Mutating a minibinder against a DUF922 protein

The target was a DUF922 domain-containing protein from Chitinophagaceae.

Target sequence: MKYLFIFIGFLCAGVANAQFTTSVYWTEQSSMPASEVIYFKPDVSLVWKDFKGAPVASSPAAAITASGFGYKASIEDAGNKGQLKIGVYCYFNKNNSWVKQGKTSAYILNHEQHHFNISYLAAKLFVDKLKAASFTKSNYNVLLPRIYNEVVATMNKMQDDYDGQTKNGQLKDMQARWDIFLSNKIAAFTSSR

Starting binder sequence: MRRDRRRRRWKIEIEFERRSASGRWFFRLVIYFFGDRFFVIRVDILFDRGRRVVKVILLERRR

Co-folded model of the target and the binder:
């Protein structure tokens, strides 16, 4: 019988409590210079002055929003334990975002704002998934990037659906439906209320 | 600097940037290694509609 090895495992149970912990937090710090980015805040909207990039004349787009989310991760050693610290940020890149001359309407700005709003919904989903995950010393190197990649894929699908369904904002009825959907999601997800 | 209790500490930064309907996106990975020597590995990937540019930078610094 193979029961002899079970007895050894029982001897260690009393000392294994809470060896590895995880902390997930929002941050407005990244490797990007602070002057180049705007971190998402639910009550602060983009203005056309924030779009500092050079327009690409050959592009069919009236404007481009460069936005996304990232994380910083580190292990902090506390004696013989570790704490995985994950700082999540969501940003708009001013220098990679642009608008063509003569296209600076409020309607187009609202369409571009929602590209940034979708990036925030993805960042919030990422935070929620990180808080729900069971990180260990042996799995965080695989689990953390896996969750990130899943959420990036989810974000990219929503970004594609947004432009696909609205025909890049040209379909005003679909744009209005997305306006309501995204506004409601952001209101529900800004948990500080 | 007194770092002996925190040997082989690391930090990672990852970001993904979508450039709306342009068909372009950007990915960055930065890995920091803290130990007897300080290393930084940075990988930047720019995707532009069927074209991919990969840039890898390795930096080593003294403590």
């Amino acid at each position: 019988m193979k029961y002899l090895f079970i007895f050894i495992g029982f001897l260690c149970a009393g000392v294994a409590n809470a060896q590895f912990t995880t902390s997930v937090y929002w941050t407005e710090q990244s490797s990007m210079p602070a002057s180049e980015v705007i971190y998402f805040k639910p009550d602060v909207s983009l203005v056309w002055k924030d779009f500092k990039g050079a327009p690409v004349a050959s592009s069919p787009a009236a404007a481009i929003t460069a936005s996304g989310f990232g994380y910083k991760a580190s292990i902090e050693d506390a004696g013989n334990k570790g704490q995985l610290k994950i700082g999540v940020y969501c940003y708009f890149n001013k220098n990679n975002s642009w608008v063509k001359q003569g296209k600076t309407s409020a309607y187009i700005l609202n369409h571009e704002q929602h590209h940034f709003n979708i990036s925030y919904l993805a960042a919030k989903l990422f935070v929620d998934k990180l808080k729900a995950a069971s990180f260990t010393k042996s799995n965080y190197n695989v689990l953390l990037p896996r969750i990130y990649n899943e959420v990036v894929a989810t974000m990219n699908k929503m970004q594609d659906d947004y432009d696909g369904q609205t025909k890049n904002g040209q379909l005003k009825d679909m744009q209005a439906r997305w306006d309501i959907f995204l506004s409601n999601k952001i209101a529900a997800f800004t948990s500080s209320r | 600097m007194r770092r002996d209790r925190r040997r082989r500490r690391w930090k990672i930064e990852i970001e993904f940037e979508r450039r709306s309907a342009s068909g372009r996106w950007f990915f960055r990975l930065v890995i920091y290694f803290f130990g007897d020597r300080f290393f930084v590995i940075r990988v930047d990937i720019l995707f532009d509609r069927g074209r991919r540019v990969v840039k890898v930078i390795l930096l080593e610094r003294r403590r």

Every verdict on binding came from a prediction of the interface, so structures and outcomes alike were computed rather than measured.

The first mutant was S20->L + S22->W, in a loop of the binder. S20 had hydrogen-bonded to the backbone of target T65 through both its backbone and its hydroxyl, and had rested against target H115, while S22 had touched target I64. With these mutations made, the binder was predicted to bind far worse. L20 only grazed target Q159, and W22 found no lasting partner. Leucine has no hydroxyl and needs more room than serine, which probably unseated the loop, although the tryptophan may have contributed. The starting sequence remained the working design.

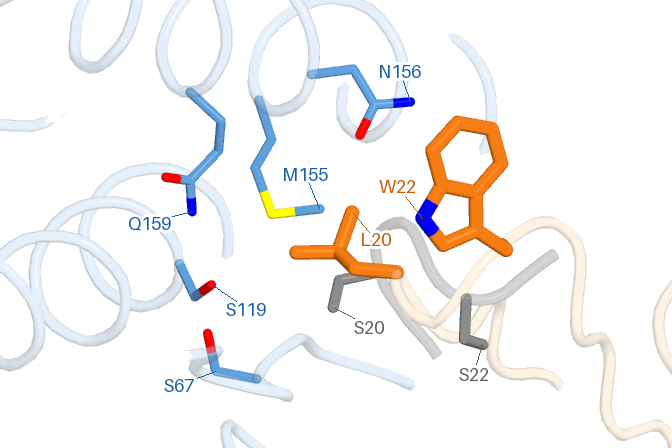
S20->L + S22->W near target S67, N156 and Q159, with the old binder laid onto the new pose, old side chains in gray, new ones in orange and target residues in blue. Throughout, dashed lines are the polar contacts of just the one model drawn; the discussion ignores those that don't recur across predictions.

F16->T + F27->W changed the binder's first and second strands. F16 had paired its backbone with target F69 and laid its ring against Y148, V152, M155 and N156 of a target helix, whereas F27 had only brushed target Y148. Introduced into the binder, the pair compromised the predicted affinity. The binder settled in a different pose, with T16 against target Y71 and Y148 and W27 making no steady contact. A plausible reading was that the ring at position 16 had helped hold the strand in register.

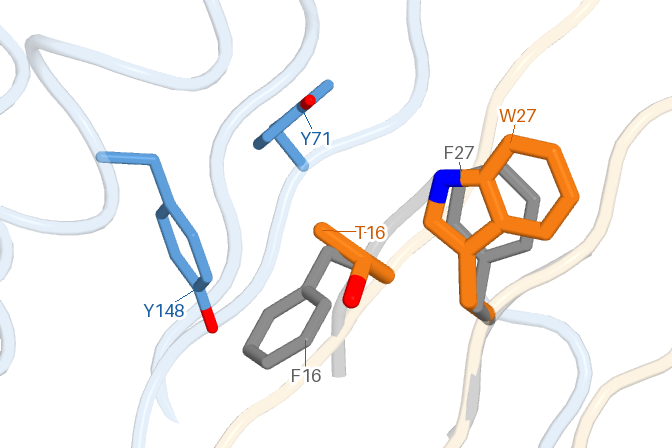
F16->T + F27->W with target Y71 and Y148, the old binder laid onto the new pose.

W10->T + S20->I replaced a tryptophan lying lightly against target A73, S74 and I75, along with the serine bonded to target T65. The computed verdict was severe impairment. The mutant could not be placed on the target with confidence, so there were no new contacts to interpret. The result fitted the idea that position 20 needed a small polar side chain, without separating the two mutations.

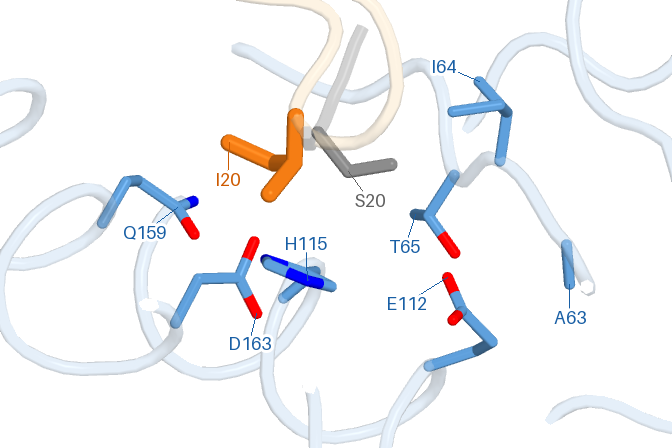
S20->I among target I64, T65, E112 and H115, the mutant laid onto the earlier design's pose.

R18->H + R19->F altered the end of the first strand. R18 had paired with the backbone of target S67, formed a salt bridge with target D160, and met target N156 through a hydrogen bond and Q159 through packing. R19 had leaned on target A66 and N96. As a result of the mutations, predicted affinity fell sharply. The pose changed, bringing H18 to target Y148 and V152 and F19 to target Y91. Histidine is short and mostly uncharged, so losing the long reach to the target's aspartate was a likely cause.

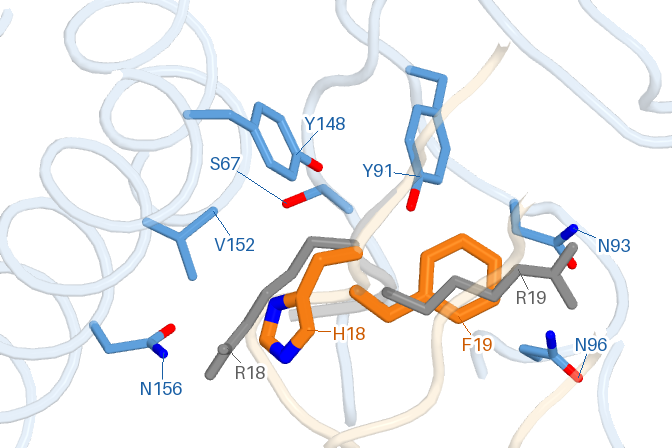
R18->H + R19->F with target Y91, Y148 and V152, the old binder laid onto the new pose.

K11->I + I14->V lay earlier in the same strand. K11 had touched target K72 and S74, putting like charges close together, and I14 had paired with target Y71 while packing against target Y71 and Y148. With these changes, the binder was predicted to bind better, and the mutant became the working design. Both new residues kept the old packing partners. In addition, binder R7 gained a salt bridge to target E76 and binder R8 a backbone hydrogen bond to target D77, while binder S22 eased away from target I64. Relief of charge repulsion may have let the strand pair further along the target, helped by isoleucine's preference for strands, but the valine's share was not isolated.

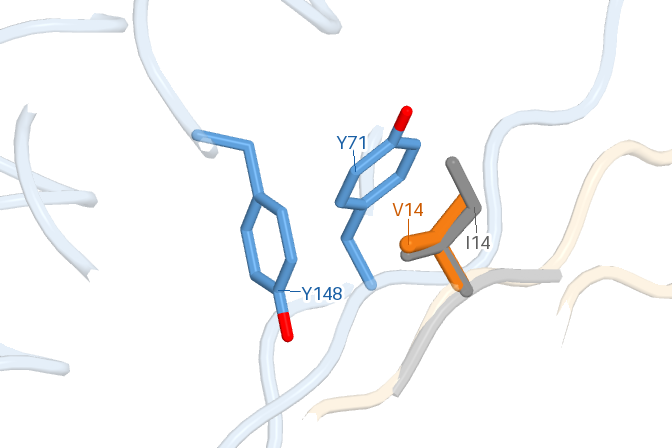
I14->V with target Y71 and Y148.

On this new background, F16->T + S22->W replaced the ring lying against the target helix and a serine that now only skimmed target I64. The pair gave a modelled affinity that was badly compromised. T16 kept the backbone pairing with target F69, hydrogen-bonded to target Y148 and touched target V152, but fell short of target M155 and N156. W22 reached target S59, and binder R8 and W10 lost their pairing with target D77 and I75. The new polar contacts apparently could not make up for the broad surface of a phenyl ring.

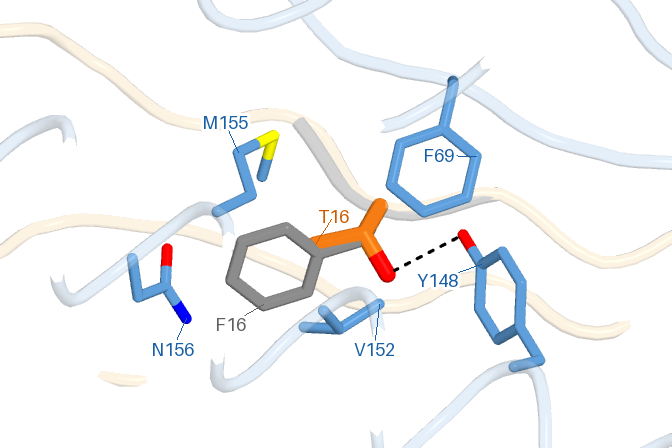
F16->T with target F69, Y148, V152, M155 and N156.

In D4->F + R19->Q, the aspartate came from a binder loop with no steady hold on the target, and the arginine had lain against target A66 and N96. The predicted verdict was essentially no change, and the mutations were not kept. F4 stayed out of contact, and Q19 retained only the packing with target A66. This suggested that the positive charge at position 19 mattered little.

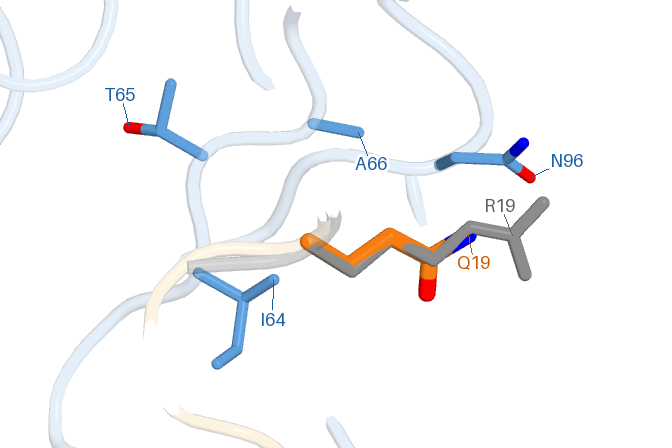
R19->Q with target I64, T65, A66 and N96.

E17->Y + R18->H changed adjacent charged residues. E17 had hydrogen-bonded to target Y91, N93 and N96, and R18 had engaged target N156, Q159 and D160. Computed affinity decreased greatly as a result. Y17 packed into the same area but kept a hydrogen bond only to target N96. H18 held its backbone pairing with target S67 yet lost the bonds to target N156 and D160, and the distant salt bridge from binder R7 to target E76 also went. This polar part of the target seemed to reward well-placed hydrogen bonds and charge over aromatic bulk.

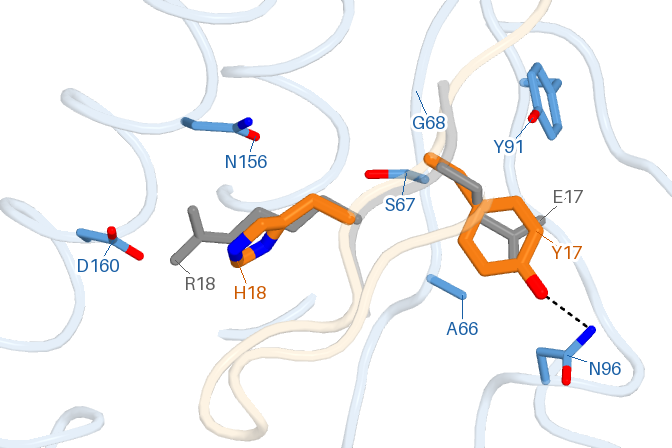
E17->Y + R18->H with target S67, Y91, N96, N156 and D160.

F16->V + E17->F exchanged the ring on the target helix and the glutamate bonded to target Y91, N93 and N96. With both made, the binder was expected to bind far worse. V16 touched target Y148 and V152 but missed M155 and N156, and F17 lay against target A66, S67, Y91 and N96 without side-chain hydrogen bonds. Binder R19 and A21 gained contacts, while binder R7 and R8 lost their bonds to the target. Either the smaller hydrophobic group or the loss of the carboxylate could have explained the drop.

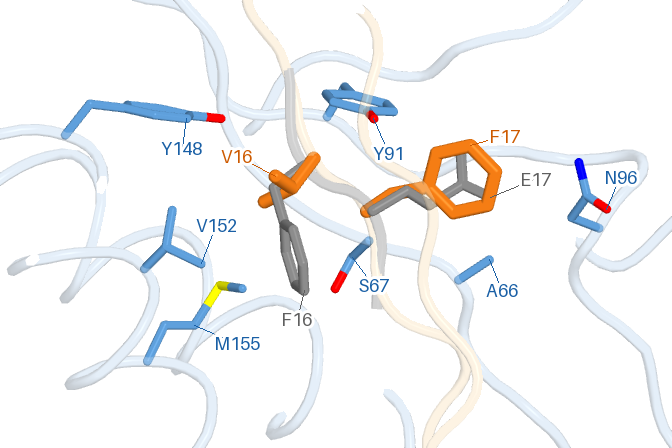
F16->V + E17->F with target Y91, N96, Y148, V152 and M155.

R19->F + R42->Q replaced the arginine resting on target A66 and N96 and another, in the binder's third strand, that had no steady target contact. Introduced together, they improved the predicted affinity, and both joined the working design. F19 kept the old partners and added target I64, while Q42 remained off the interface. A ring covering the nonpolar patch of target I64 and A66 was the likelier explanation, though the lower net charge could also have helped. R19->F had earlier accompanied a steep predicted loss, which now pointed more firmly to its companion, R18->H.

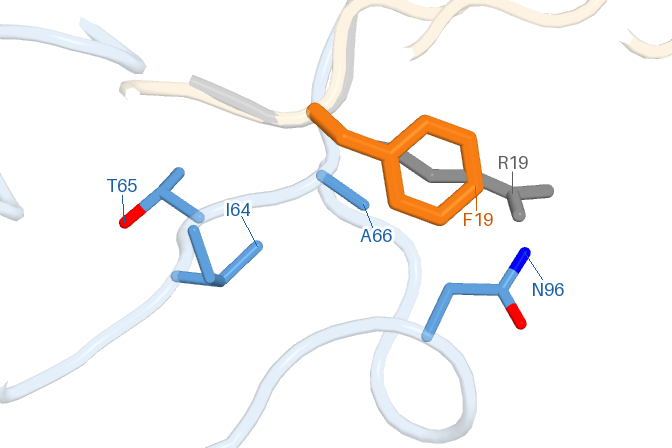
R19->F with target I64, T65, A66 and N96.

E13->W + E15->L made two glutamates hydrophobic. E13 had hydrogen-bonded to target S31 and Y89 and formed a salt bridge with target K72. E15 had touched target M32 and Y89 and hydrogen-bonded to target Y91. The modelled verdict was little change, so the working design stood. W13 spread over target Q29, S30, S31, K72 and Y89, and L15 met target M32, Y89 and Y91. Added packing may have roughly repaid the lost polar bonds.

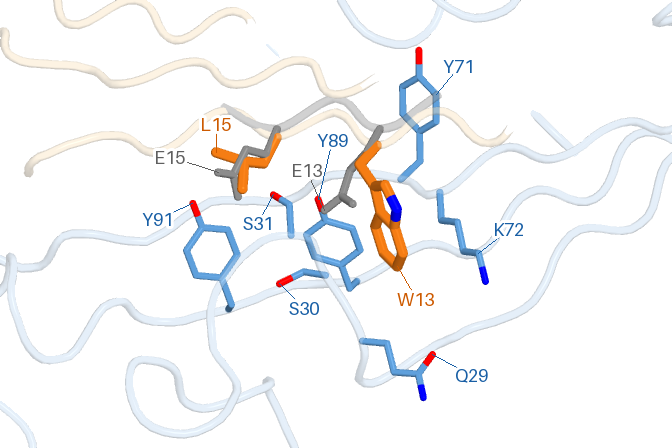
E13->W + E15->L with target Q29, S30, S31, K72, Y89 and Y91.

E15->F + R18->K replaced the glutamate beside target M32, Y89 and Y91 and the arginine bonded to target N156 and D160. Predicted affinity held at about the same level, and neither mutation was carried forward. F15 packed against the glutamate's former neighbours. K18 gave up the hydrogen bond to target N156 but preserved the salt bridge to target D160. Set beside the histidine mutants, this suggested that a long, positively charged side chain was the main requirement at position 18.

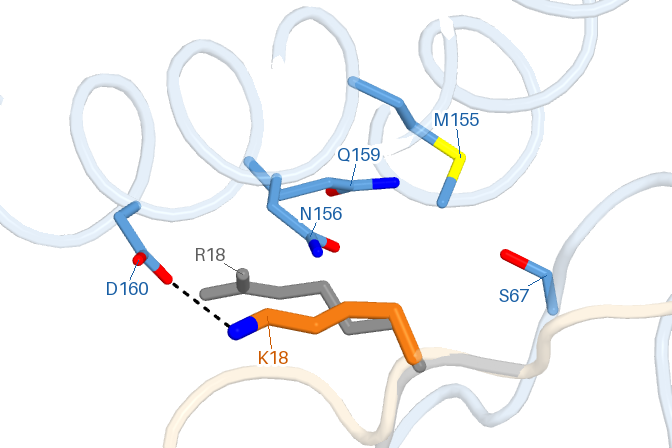
R18->K with target S67, N156, Q159 and D160.

In W10->I + A21->G, the tryptophan had both paired with and packed against target I75, while the loop alanine had hardly met target I64, D163 and N168. With these made, the binder was predicted to bind about equally well, and the working design was unchanged. I10 lost the packing but kept the backbone hydrogen bond, and G21 stayed at the fringe. At position 10, strand pairing appeared to count for more than the large ring.

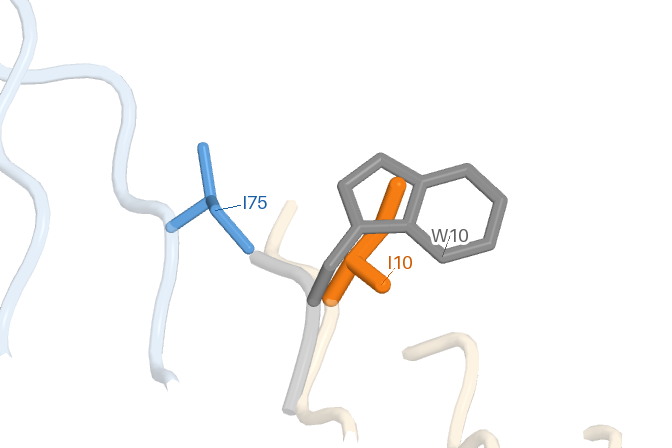
W10->I with target I75.

F16->L + F19->L replaced the ring on target Y148, V152, M155 and N156 and the ring on target I64, A66 and N96. The two leucines gave a compromised affinity in the prediction. L16 no longer reached target M155 or N156, and L19 lost target N96. Hydrophobic character alone seemed insufficient without the reach of a ring, although the loss could not be divided between the two sites.

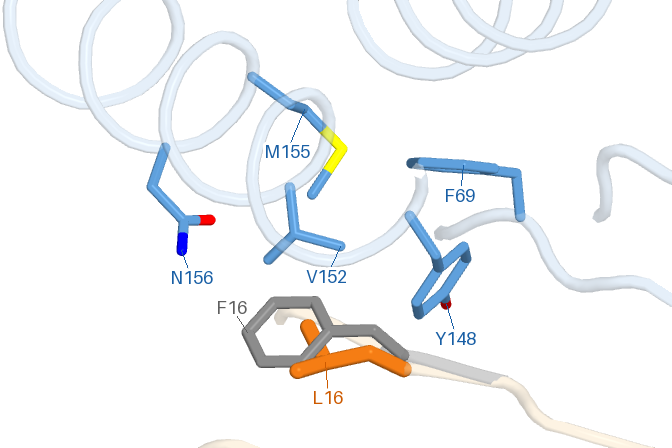
F16->L with target F69, Y148, V152, M155 and N156.

R7->W + E15->K changed the arginine bridged to target E76 and reversed the charge of the glutamate bonded to target Y91. The computed verdict was no appreciable change, and the mutant was set aside. W7 rested on target A78, K15 lay along target M32, Y89 and Y91, and binder S20 gained a hydrogen bond to target E112. The salt bridge at position 7 thus looked replaceable, and position 15 seemed to need packing surface more than any particular charge.

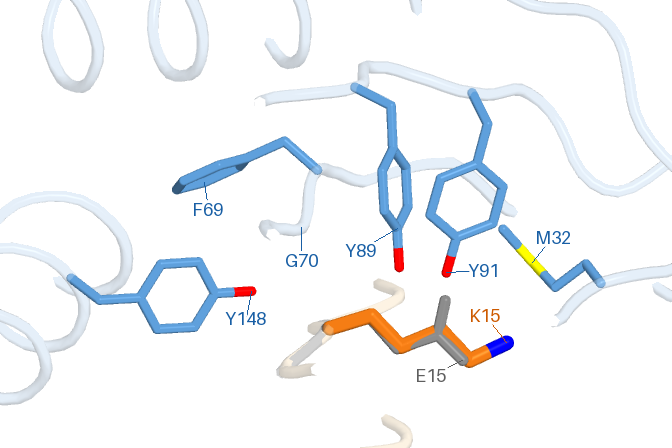
E15->K with target M32, Y89 and Y91.

The best design overall carried K11->I + I14->V + R19->F + R42->Q. It was predicted to bind far better than the start, with a confidently modelled interface.

Final binder sequence: MRRDRRRRRWIIEVEFERFSASGRWFFRLVIYFFGDRFFVIQVDILFDRGRRVVKVILLERRR

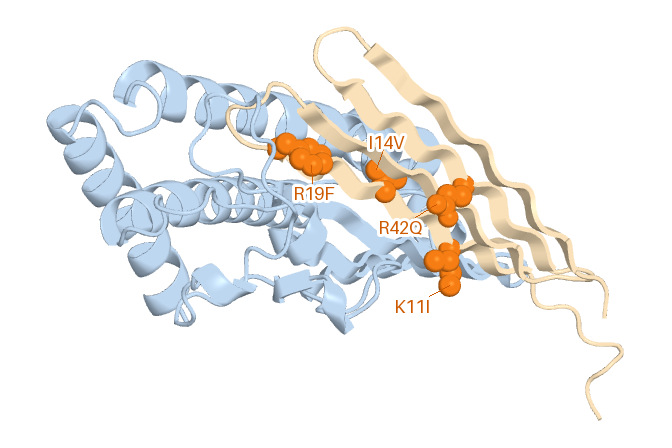
The whole final complex, with the target in pale blue, the binder in pale orange and the side chains that differ from the start as orange spheres.

The predictions favored a binder whose first strand and following loop, from R8 to S20, paired backbone to backbone with the target from D77 to T65. The most demanding positions appeared to cluster at one end, though mutations always came in pairs. The favored side chains there were a phenyl ring at 16 against the target helix, a glutamate at 17 for target Y91, N93 and N96, a long cation at 18 for target D160, and a small hydroxyl-bearing residue at 20 for target T65. Predicted gains came with an uncharged, strand-forming residue at 11 beside target K72 and an aromatic ring at 19 over target I64 and A66, while binder positions 7, 10, 13, 15 and 21 tolerated some substitution. The predictions argued against shrinking position 16, putting a ring at 17 or a histidine at 18, crowding position 20 with a hydrophobic side chain, and probably against a positive charge at 11.